# Shaping a minibinder for an AN1-type domain

The target is an AN1-type domain-containing protein from Chloroflexota, and the sequence used may be a single domain of it.

Target sequence: MVVPVEESCSHRAGLFRPPCGRDAVAFCVYCGAPFCAEHGERNDDYTDVCVRKRCRAKYADVHEHRDFVRRHADSNRMSVCAHDDCRERMQHRCARCGLEFCEEHVAQRDTVDPNDPKRVEVRALVCEHCHERRKLWR

The binder is a helical miniprotein of 94 residues.

Starting binder sequence: DPSTVLELLDDIDPEGTRRVLRFVGRFLERRLGIYDPELRAMLRGLEYMSERALRRRKKRAKRVIEQILSRGGSGELSEEFKRRLISVIRVRRR

Here is the predicted structure of the unmutated complex.
């Protein structure tokens, strides 16, 4: 059981509308805003997400990414490119997800290695899946 | 000195905050044996968090950091934690 936080739900039904104001039950993991039981969800995986479209898209993308990595690890165990429906030999590692791809399914892109404590932005080989999902990283 | 470390935390940017949260979370799991699914969910989402969300998590982490530094007993684990945390805070090349 989770007790209410000492803040009010910040959800607005639209631009220039007043905030909801009900007692918040959680803070959104992604935007940090407090939300009440009607304007967000406390998910079974312990990720609290408000109803904002961008935050729900982030939640979906986190799960889509983990499903992608799980599904395609088998391809790499068989030395095959991790791209959907690709049967080519794997040749290059994606700097973001660590899966391996053929030359057609990676490209040089600007990225930051999340495990590098220096987090220097570099050009590295990144797959299409990781490139598309980066637009939600902000 | 715990107050010095806490002051350094106040000035870090969002990427520094992510480094600190990742370090503290991994330290709790590996060195203290704390397996918390909420902590794992937070670590999973670090790259997606806004500055507001990171600041909120940093406040929470400061409390944990203070507890580790002040309750270290013989000081072995507490000193290791302090040295590694300062190293994570002070990464110069970004």
């Amino acid at each position: 059981m989770v007790v209410p936080v000492e803040e009010s739900c910040s959800h607005r039904a639209g631009l220039f509308r007043p905030p909801c104001g009900r007692d918040a039950v959680a803070f959104c993991v992604y935007c940090g805003a407090p939300f009440c039981a009607e304007h967000g969800e406390r998910n079974d995986d312990y990720t609290d997400v408000c109803v904002r479209k961008r935050c729900r898209a982030k939640y979906a993308d986190v799960h889509e990414h983990r499903d992608f990595v799980r599904r395609h690890a088998d391809s790499n165990r068989m030395s095959v490119c991790a791209h959907d429906d690709c049967r080519e030999r794997m040749q290059h590692r994606c700097a973001r997800c660590g899966l391996e791809f053929c030359e057609e399914h990676v490209a040089q892109r600007d990225t930051v290695d999340p495990n590098d404590p220096k987090r220097v932005e570099v050009r590295a080989l990144v797959c299409e899946h990781c490139h598309e999902r980066r637009k939600l990283w902000r | 000195d715990p107050s010095t470390v806490l002051e350094l935390l106040d000035d870090i940017d969002p990427e520094g905050t992510r480094r600190v949260l990742r370090f503290v979370g991994r330290f709790l799991e590996r060195r203290l044996g704390i397996y918390d699914p909420e902590l794992r969910a937070m670590l999973r989402g670090l790259e997606y968090m806004s500055e507001r969300a990171l600041r909120r998590r940093k406040k929470r982490a400061k409390r944990v950091i203070e507890q580790i530094l002040s309750r270290g007993g013989s000081g072995e684990l507490s000193e290791e934690f302090k040295r590694r945390l300062i190293s994570v805070i002070r990464v110069r090349r970004r």

The site spans the target's F27–P34 segment, a strand and loop around D45–T47, helices bearing K58, V62 and W137, and the P114–R119 loop. All structures here are computer models, and the binding outcomes are predictions drawn from them, not measurements.

Each mutant is made from the best design so far and compared with it. Replacements are always in the binder, and they come in pairs, so their separate effects remain uncertain.

## The central loop and its flanking helices

What happens with Y48S and R52E?

Result: The pair is predicted to be very harmful, and no reliable complex emerges. Binder Y48, in the loop between helices 3 and 4, nestles among target Y30, K58, V62, L136 and W137 and hydrogen-bonds to target D61, R133 and W137. Serine probably leaves that space unfilled. Binder R52, in helix 4, rests on target G32 and A33, and glutamate reverses its charge.

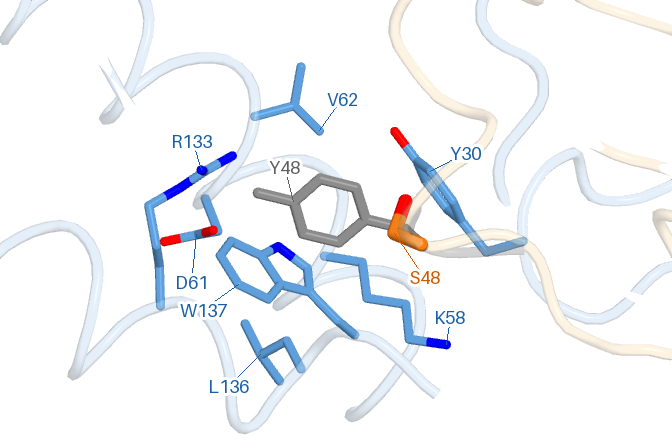
Y48S overlaid on the earlier pose near target Y30, K58 and W137, with the old side chain gray, the new one orange and target residues blue. The close-ups each come from a single predicted structure, whose polar contacts are dashed; the text counts only contacts that most of the models share.

How do P37Y and R52M fare?

Result: The predicted effect is strongly negative, leaving the binder's placement uncertain. Binder P37, in helix 3, lies against target Y46, where a bulky tyrosine may not fit. Methionine at 52 keeps a long side chain but gives up the charge.

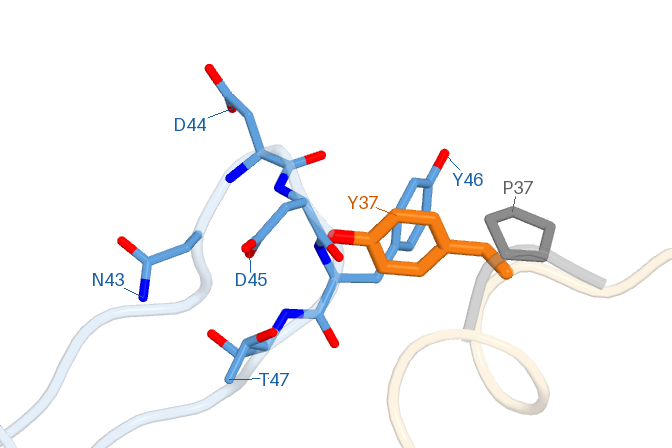
P37Y overlaid on the earlier pose near target D45, Y46 and T47.

What do S50D and R57Y do?

Result: They are predicted to be helpful, and this mutant becomes the best design so far. In the central loop, binder D50 keeps serine's backbone hydrogen bond to target Y30 and trades its other hydrogen bonds for a salt bridge with target K58. In helix 4, binder R57 only grazed target V29, whereas Y57 packs against target F27. Charge pairing and aromatic packing could both contribute. Binder E38 also gains a salt bridge with target R42.

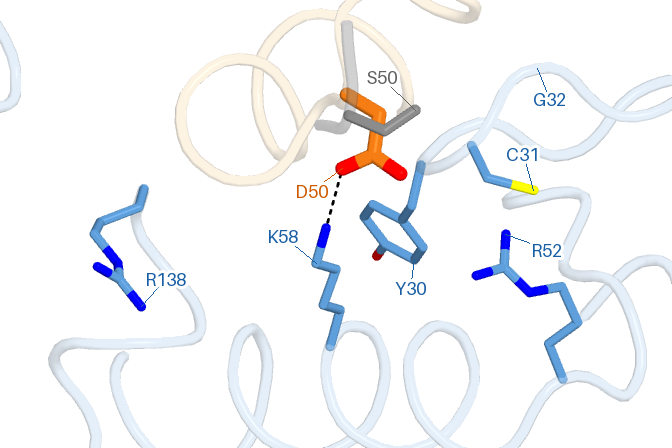
S50D beside target Y30, C31 and K58.

With D50 and Y57 carried forward, what about Y48N and R52Y?

Result: A large negative effect is predicted, and the model cannot settle on a pose. Asparagine can hydrogen-bond but lacks the broad ring that binder Y48 lays against target Y30, V62 and L136. Tyrosine at 52 puts a rigid ring where a flexible arginine met target G32.

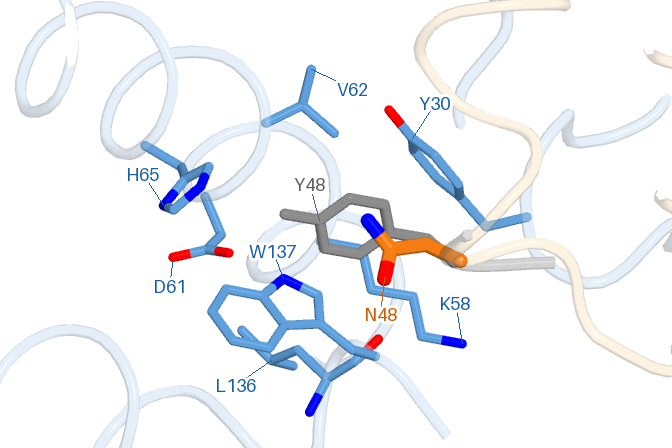
Y48N overlaid on the earlier pose near target Y30, V62 and L136.

What follows from Y48F and A53V?

Result: This mutant is predicted to be very harmful, with no dependable pose. Phenylalanine keeps the ring at 48 but lacks the hydroxyl, so the hydrogen bond to target D61 is no longer possible. Binder A53, in helix 4, sits close against target Y30 and C31, so crowding by a branched valine is an equally plausible cause.

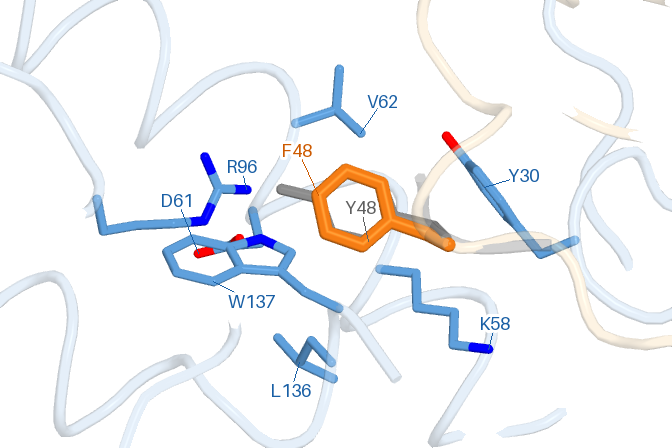
Y48F overlaid on the earlier pose near target Y30, D61 and W137.

And Y48S with A53L?

Result: Again the predicted effect is strongly negative and the placement unresolved. Serine removes the ring from the hollow around target V62 and L136, while leucine adds bulk where alanine already touches target Y30 and C31.

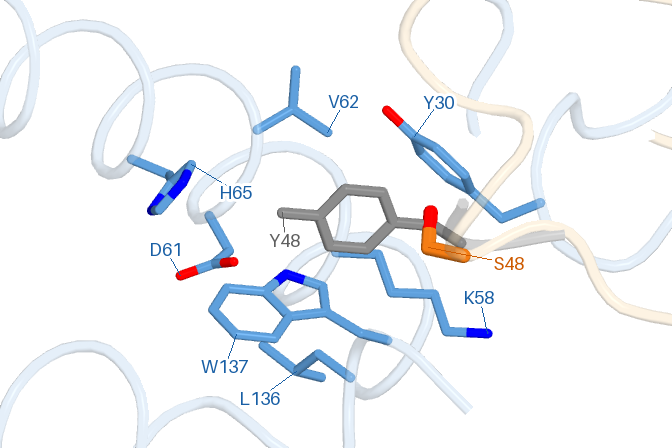
Y48S overlaid on the earlier pose near target Y30, V62 and L136.

How does the design respond to A41R and D50L?

Result: The replacements are predicted to be very harmful and yield no trustworthy complex. Binder A41, in helix 3, touches target T47, which may leave little room for arginine. Leucine at 50 cannot form aspartate's salt bridge with target K58.

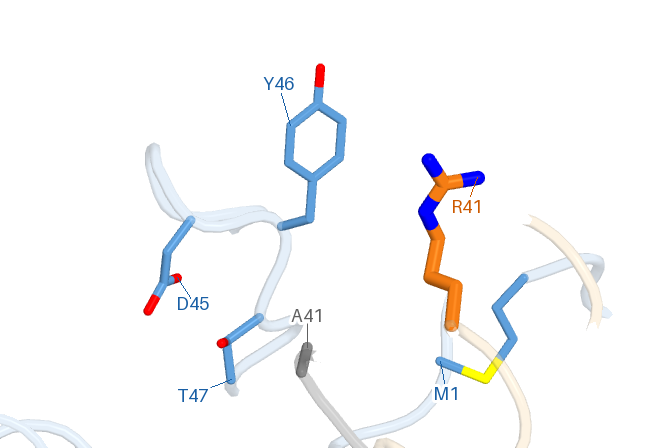
A41R overlaid on the earlier pose near target D45, Y46 and T47.

What comes of G45Y and Y48E?

Result: The predicted effect is heavily negative, with no convincing pose. Binder G45, in helix 3, just brushes target Y30, and tyrosine may overfill the gap. Glutamate at 48 brings a negative charge into largely nonpolar surroundings, near the acidic target D61.

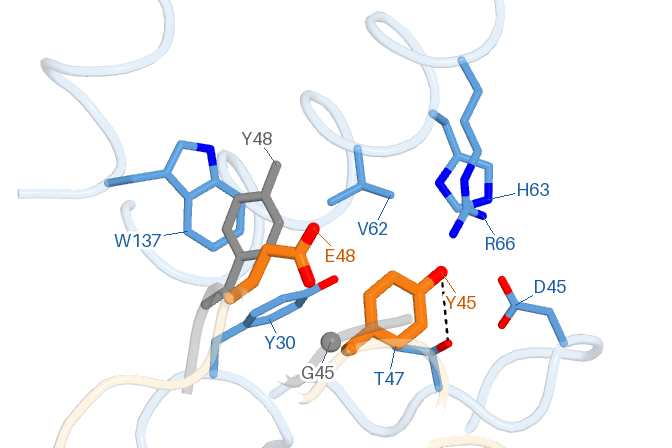
Y48E and G45Y with target Y30, T47, V62 and W137.

What changes with Y48L and M49Y?

Result: They are predicted to be very harmful, and the binder shifts position. Binder L48 still touches target L136 and W137 but loses target Y30, K58, D61 and V62. Its loop neighbor M49 lay against target V29, whereas Y49 only skims target P114 and N115. Hydrophobic side chains alone seem insufficient to hold this loop in place.

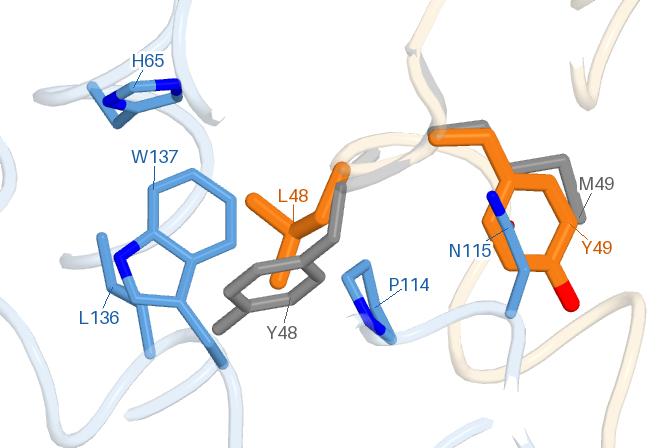
Y48L and M49Y, with the old binder laid onto the new pose, near target P114, N115, L136 and W137.

## Helices 1 to 3 and an outlying loop

What is the effect of E15A and G45N?

Result: The predicted effect is positive, making this the best design so far. Binder N45 packs against target V29 and Y30 and hydrogen-bonds to target Y30 and T47, apparently filling the gap left by glycine. In helix 2, binder E15 had no lasting contact in the preceding design, while A15 touches target N115. The gain comes even though binder Y48 loses its hydrogen bond to target D61.

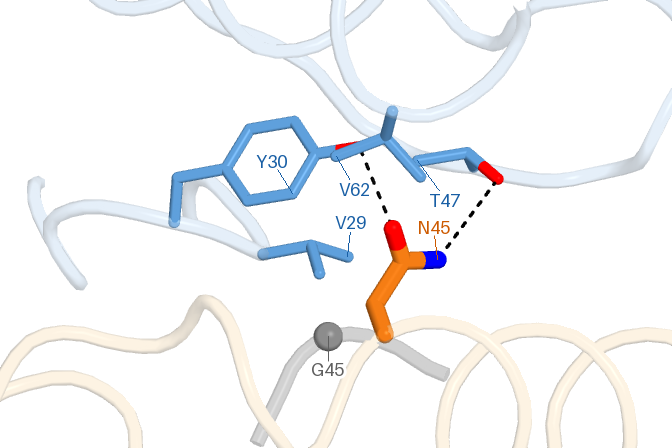
G45N among target V29, Y30, T47 and V62.

With A15 and N45 also carried forward, how do L9I and G75E fare?

Result: They are predicted to be harmless, with no clear gain, and are not kept. Neither position 9 in helix 1 nor position 75 in a loop makes steady contact with the target, before or after, which probably explains the indifference.

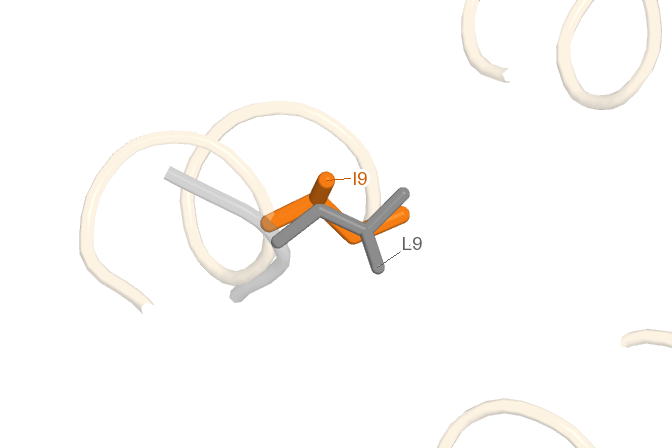
L9I, with no target residue close enough to be drawn.

## Where helices 3 and 4 meet the target

What happens with N45A and R56V?

Result: This pair is predicted to be harmful. Binder A45 still touches target V29 and Y30 but cannot make asparagine's hydrogen bonds. In helix 4, V56 stays against target F27 but loses arginine's salt bridge to target E7 and hydrogen bond to the target G32 backbone. Binder D50 also loses its salt bridges to target R54 and K58. New contacts elsewhere apparently do not compensate.

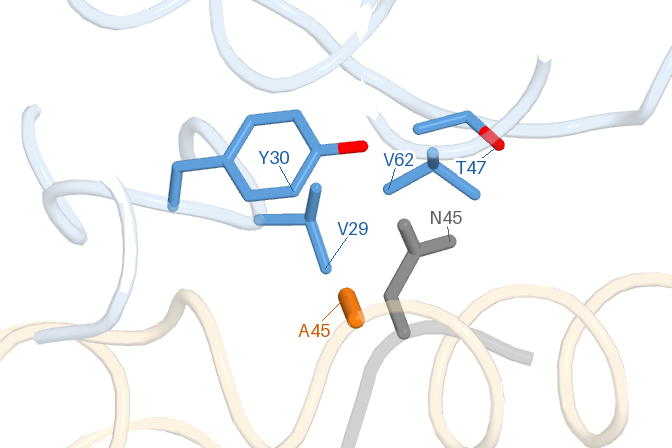
N45A among target V29, Y30, T47 and V62.

What about N45D and R56Y?

Result: A strongly negative effect is predicted. Aspartate matches asparagine in size, but it is charged and lacks the amide hydrogen-bond donor. At binder position 45 it keeps only the contact with target V29. Binder Y56 touches target F27 but loses target E7 and G32, and binder D50 parts from target K58. Shape alone seems unable to replace these polar links.

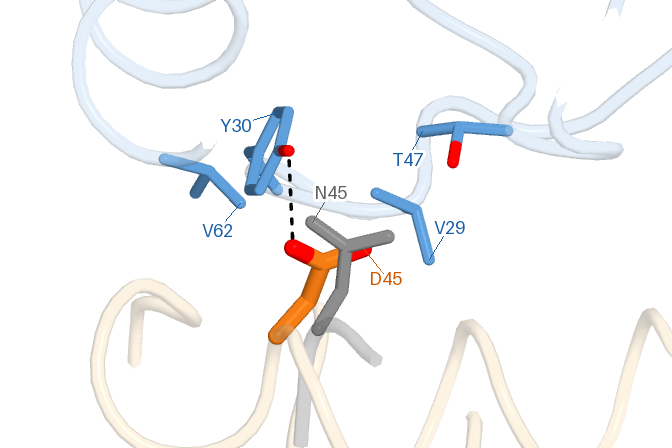
N45D among target V29, Y30, T47 and V62.

How do R52L and A53Q perform?

Result: The mutant is predicted to be harmful, despite new contacts. Binder Q53 packs along target V29–G32 and hydrogen-bonds to the backbone of target C28 and V29, a stretch that alanine now only grazes. However, binder L52 loses contact with target G32, binder R56 its salt bridge to target E7, and binder N45 its hydrogen bond to target T47. Gains at one position may be disturbing its neighbors.

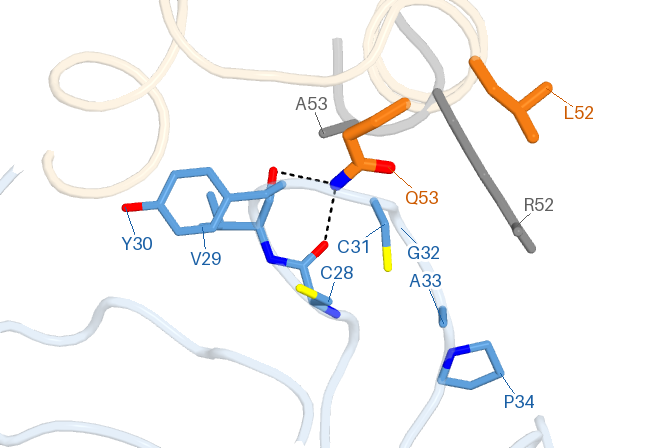
A53Q and R52L along target C28–P34.

## The central loop and the surrounding patches

What do D50Y and Y57I bring?

Result: The predicted effect is severely negative, and no pose is reliable. Tyrosine at 50 removes the charge that paired with target R54 and K58. Isoleucine at 57 offers target F27 no aromatic partner.

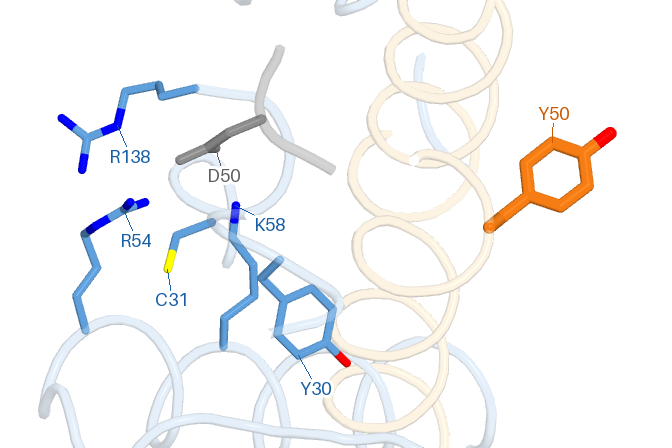
D50Y overlaid on the earlier pose near target Y30, R54 and K58.

What follows from R18W and M49V?

Result: The replacements are predicted to be very harmful. Binder R18, in helix 2, hydrogen-bonds to the target P114 backbone, although it lies near the like-charged target R119. W18 packs against target N115 and P117 instead. The shorter binder V49 scarcely reaches target V29, and binder A15 loses target N115. Binder Y48 regains hydrogen bonds to target D61 and R133, so the contacts only partly explain the size of the drop.

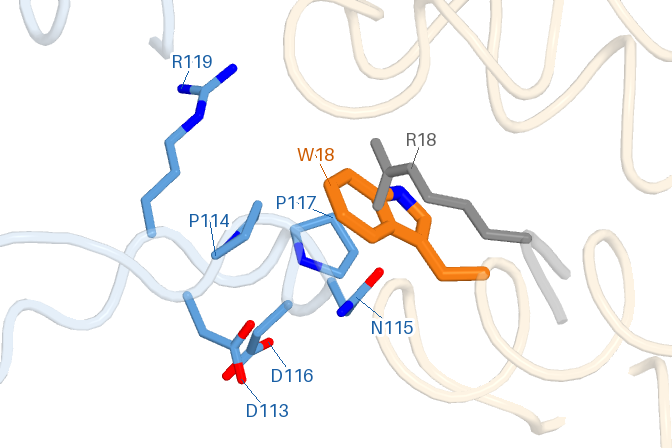
R18W beside target P114, N115, P117 and R119.

How does the design take N45Y and A53D?

Result: They are predicted to be very harmful, with no credible placement. Tyrosine may be too large for the niche that binder N45 occupies between target V29, Y30 and T47. Aspartate at 53 would put a charge close to the backbone carbonyls of target C28–G32.

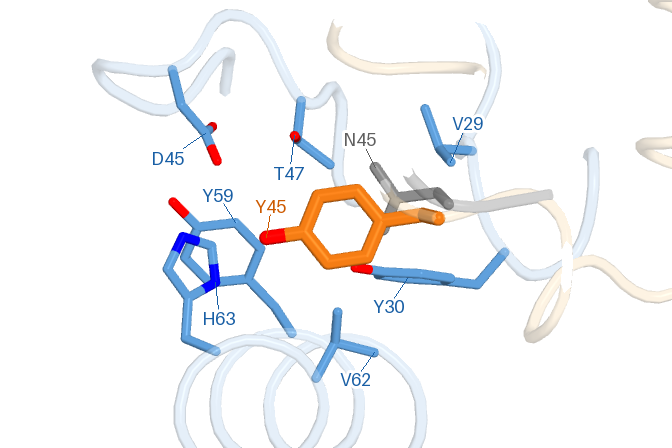
N45Y overlaid on the earlier pose near target V29, Y30 and T47.

## The whole interface

The best design overall carries E15A, G45N, S50D and R57Y. It is predicted to bind far better than the starting design, and its interface is modeled with confidence.

Final binder sequence: DPSTVLELLDDIDPAGTRRVLRFVGRFLERRLGIYDPELRAMLRNLEYMDERALRRYKKRAKRVIEQILSRGGSGELSEEFKRRLISVIRVRRR

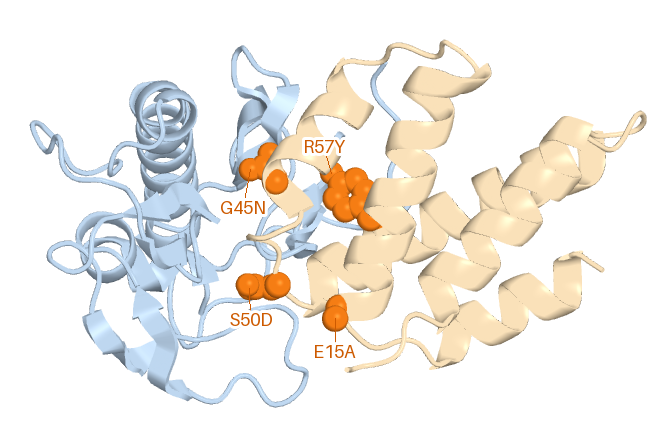
The final complex, with the target pale blue, the binder pale orange and side chains that differ from the start as orange spheres.

The predictions favor a binder centered on target Y30. They favor tyrosine at binder position 48, against target Y30, V62 and L136, with a long nonpolar M49 on target V29. Position 50 suits an acidic side chain facing target R54 and K58, and position 45 a compact, neutral amide that hydrogen-bonds to target Y30 and T47.

Helix 4 is predicted to do best with arginine at 52 against target G32, arginine at 56 reaching target E7, and an aromatic ring at 57 on target F27. At the edges, the favored design has a small A15 and a hydrogen-bonding R18 at the target's P114–N115 loop, while binder E38 and R44 pair with target R42 and D45.

The predictions argue against replacing binder Y48, adding bulk at 37, 41 or 53, placing a large ring or an acid at 45, and trading salt bridges for plain packing. Each warning rests on paired replacements, so none is established for a single position alone.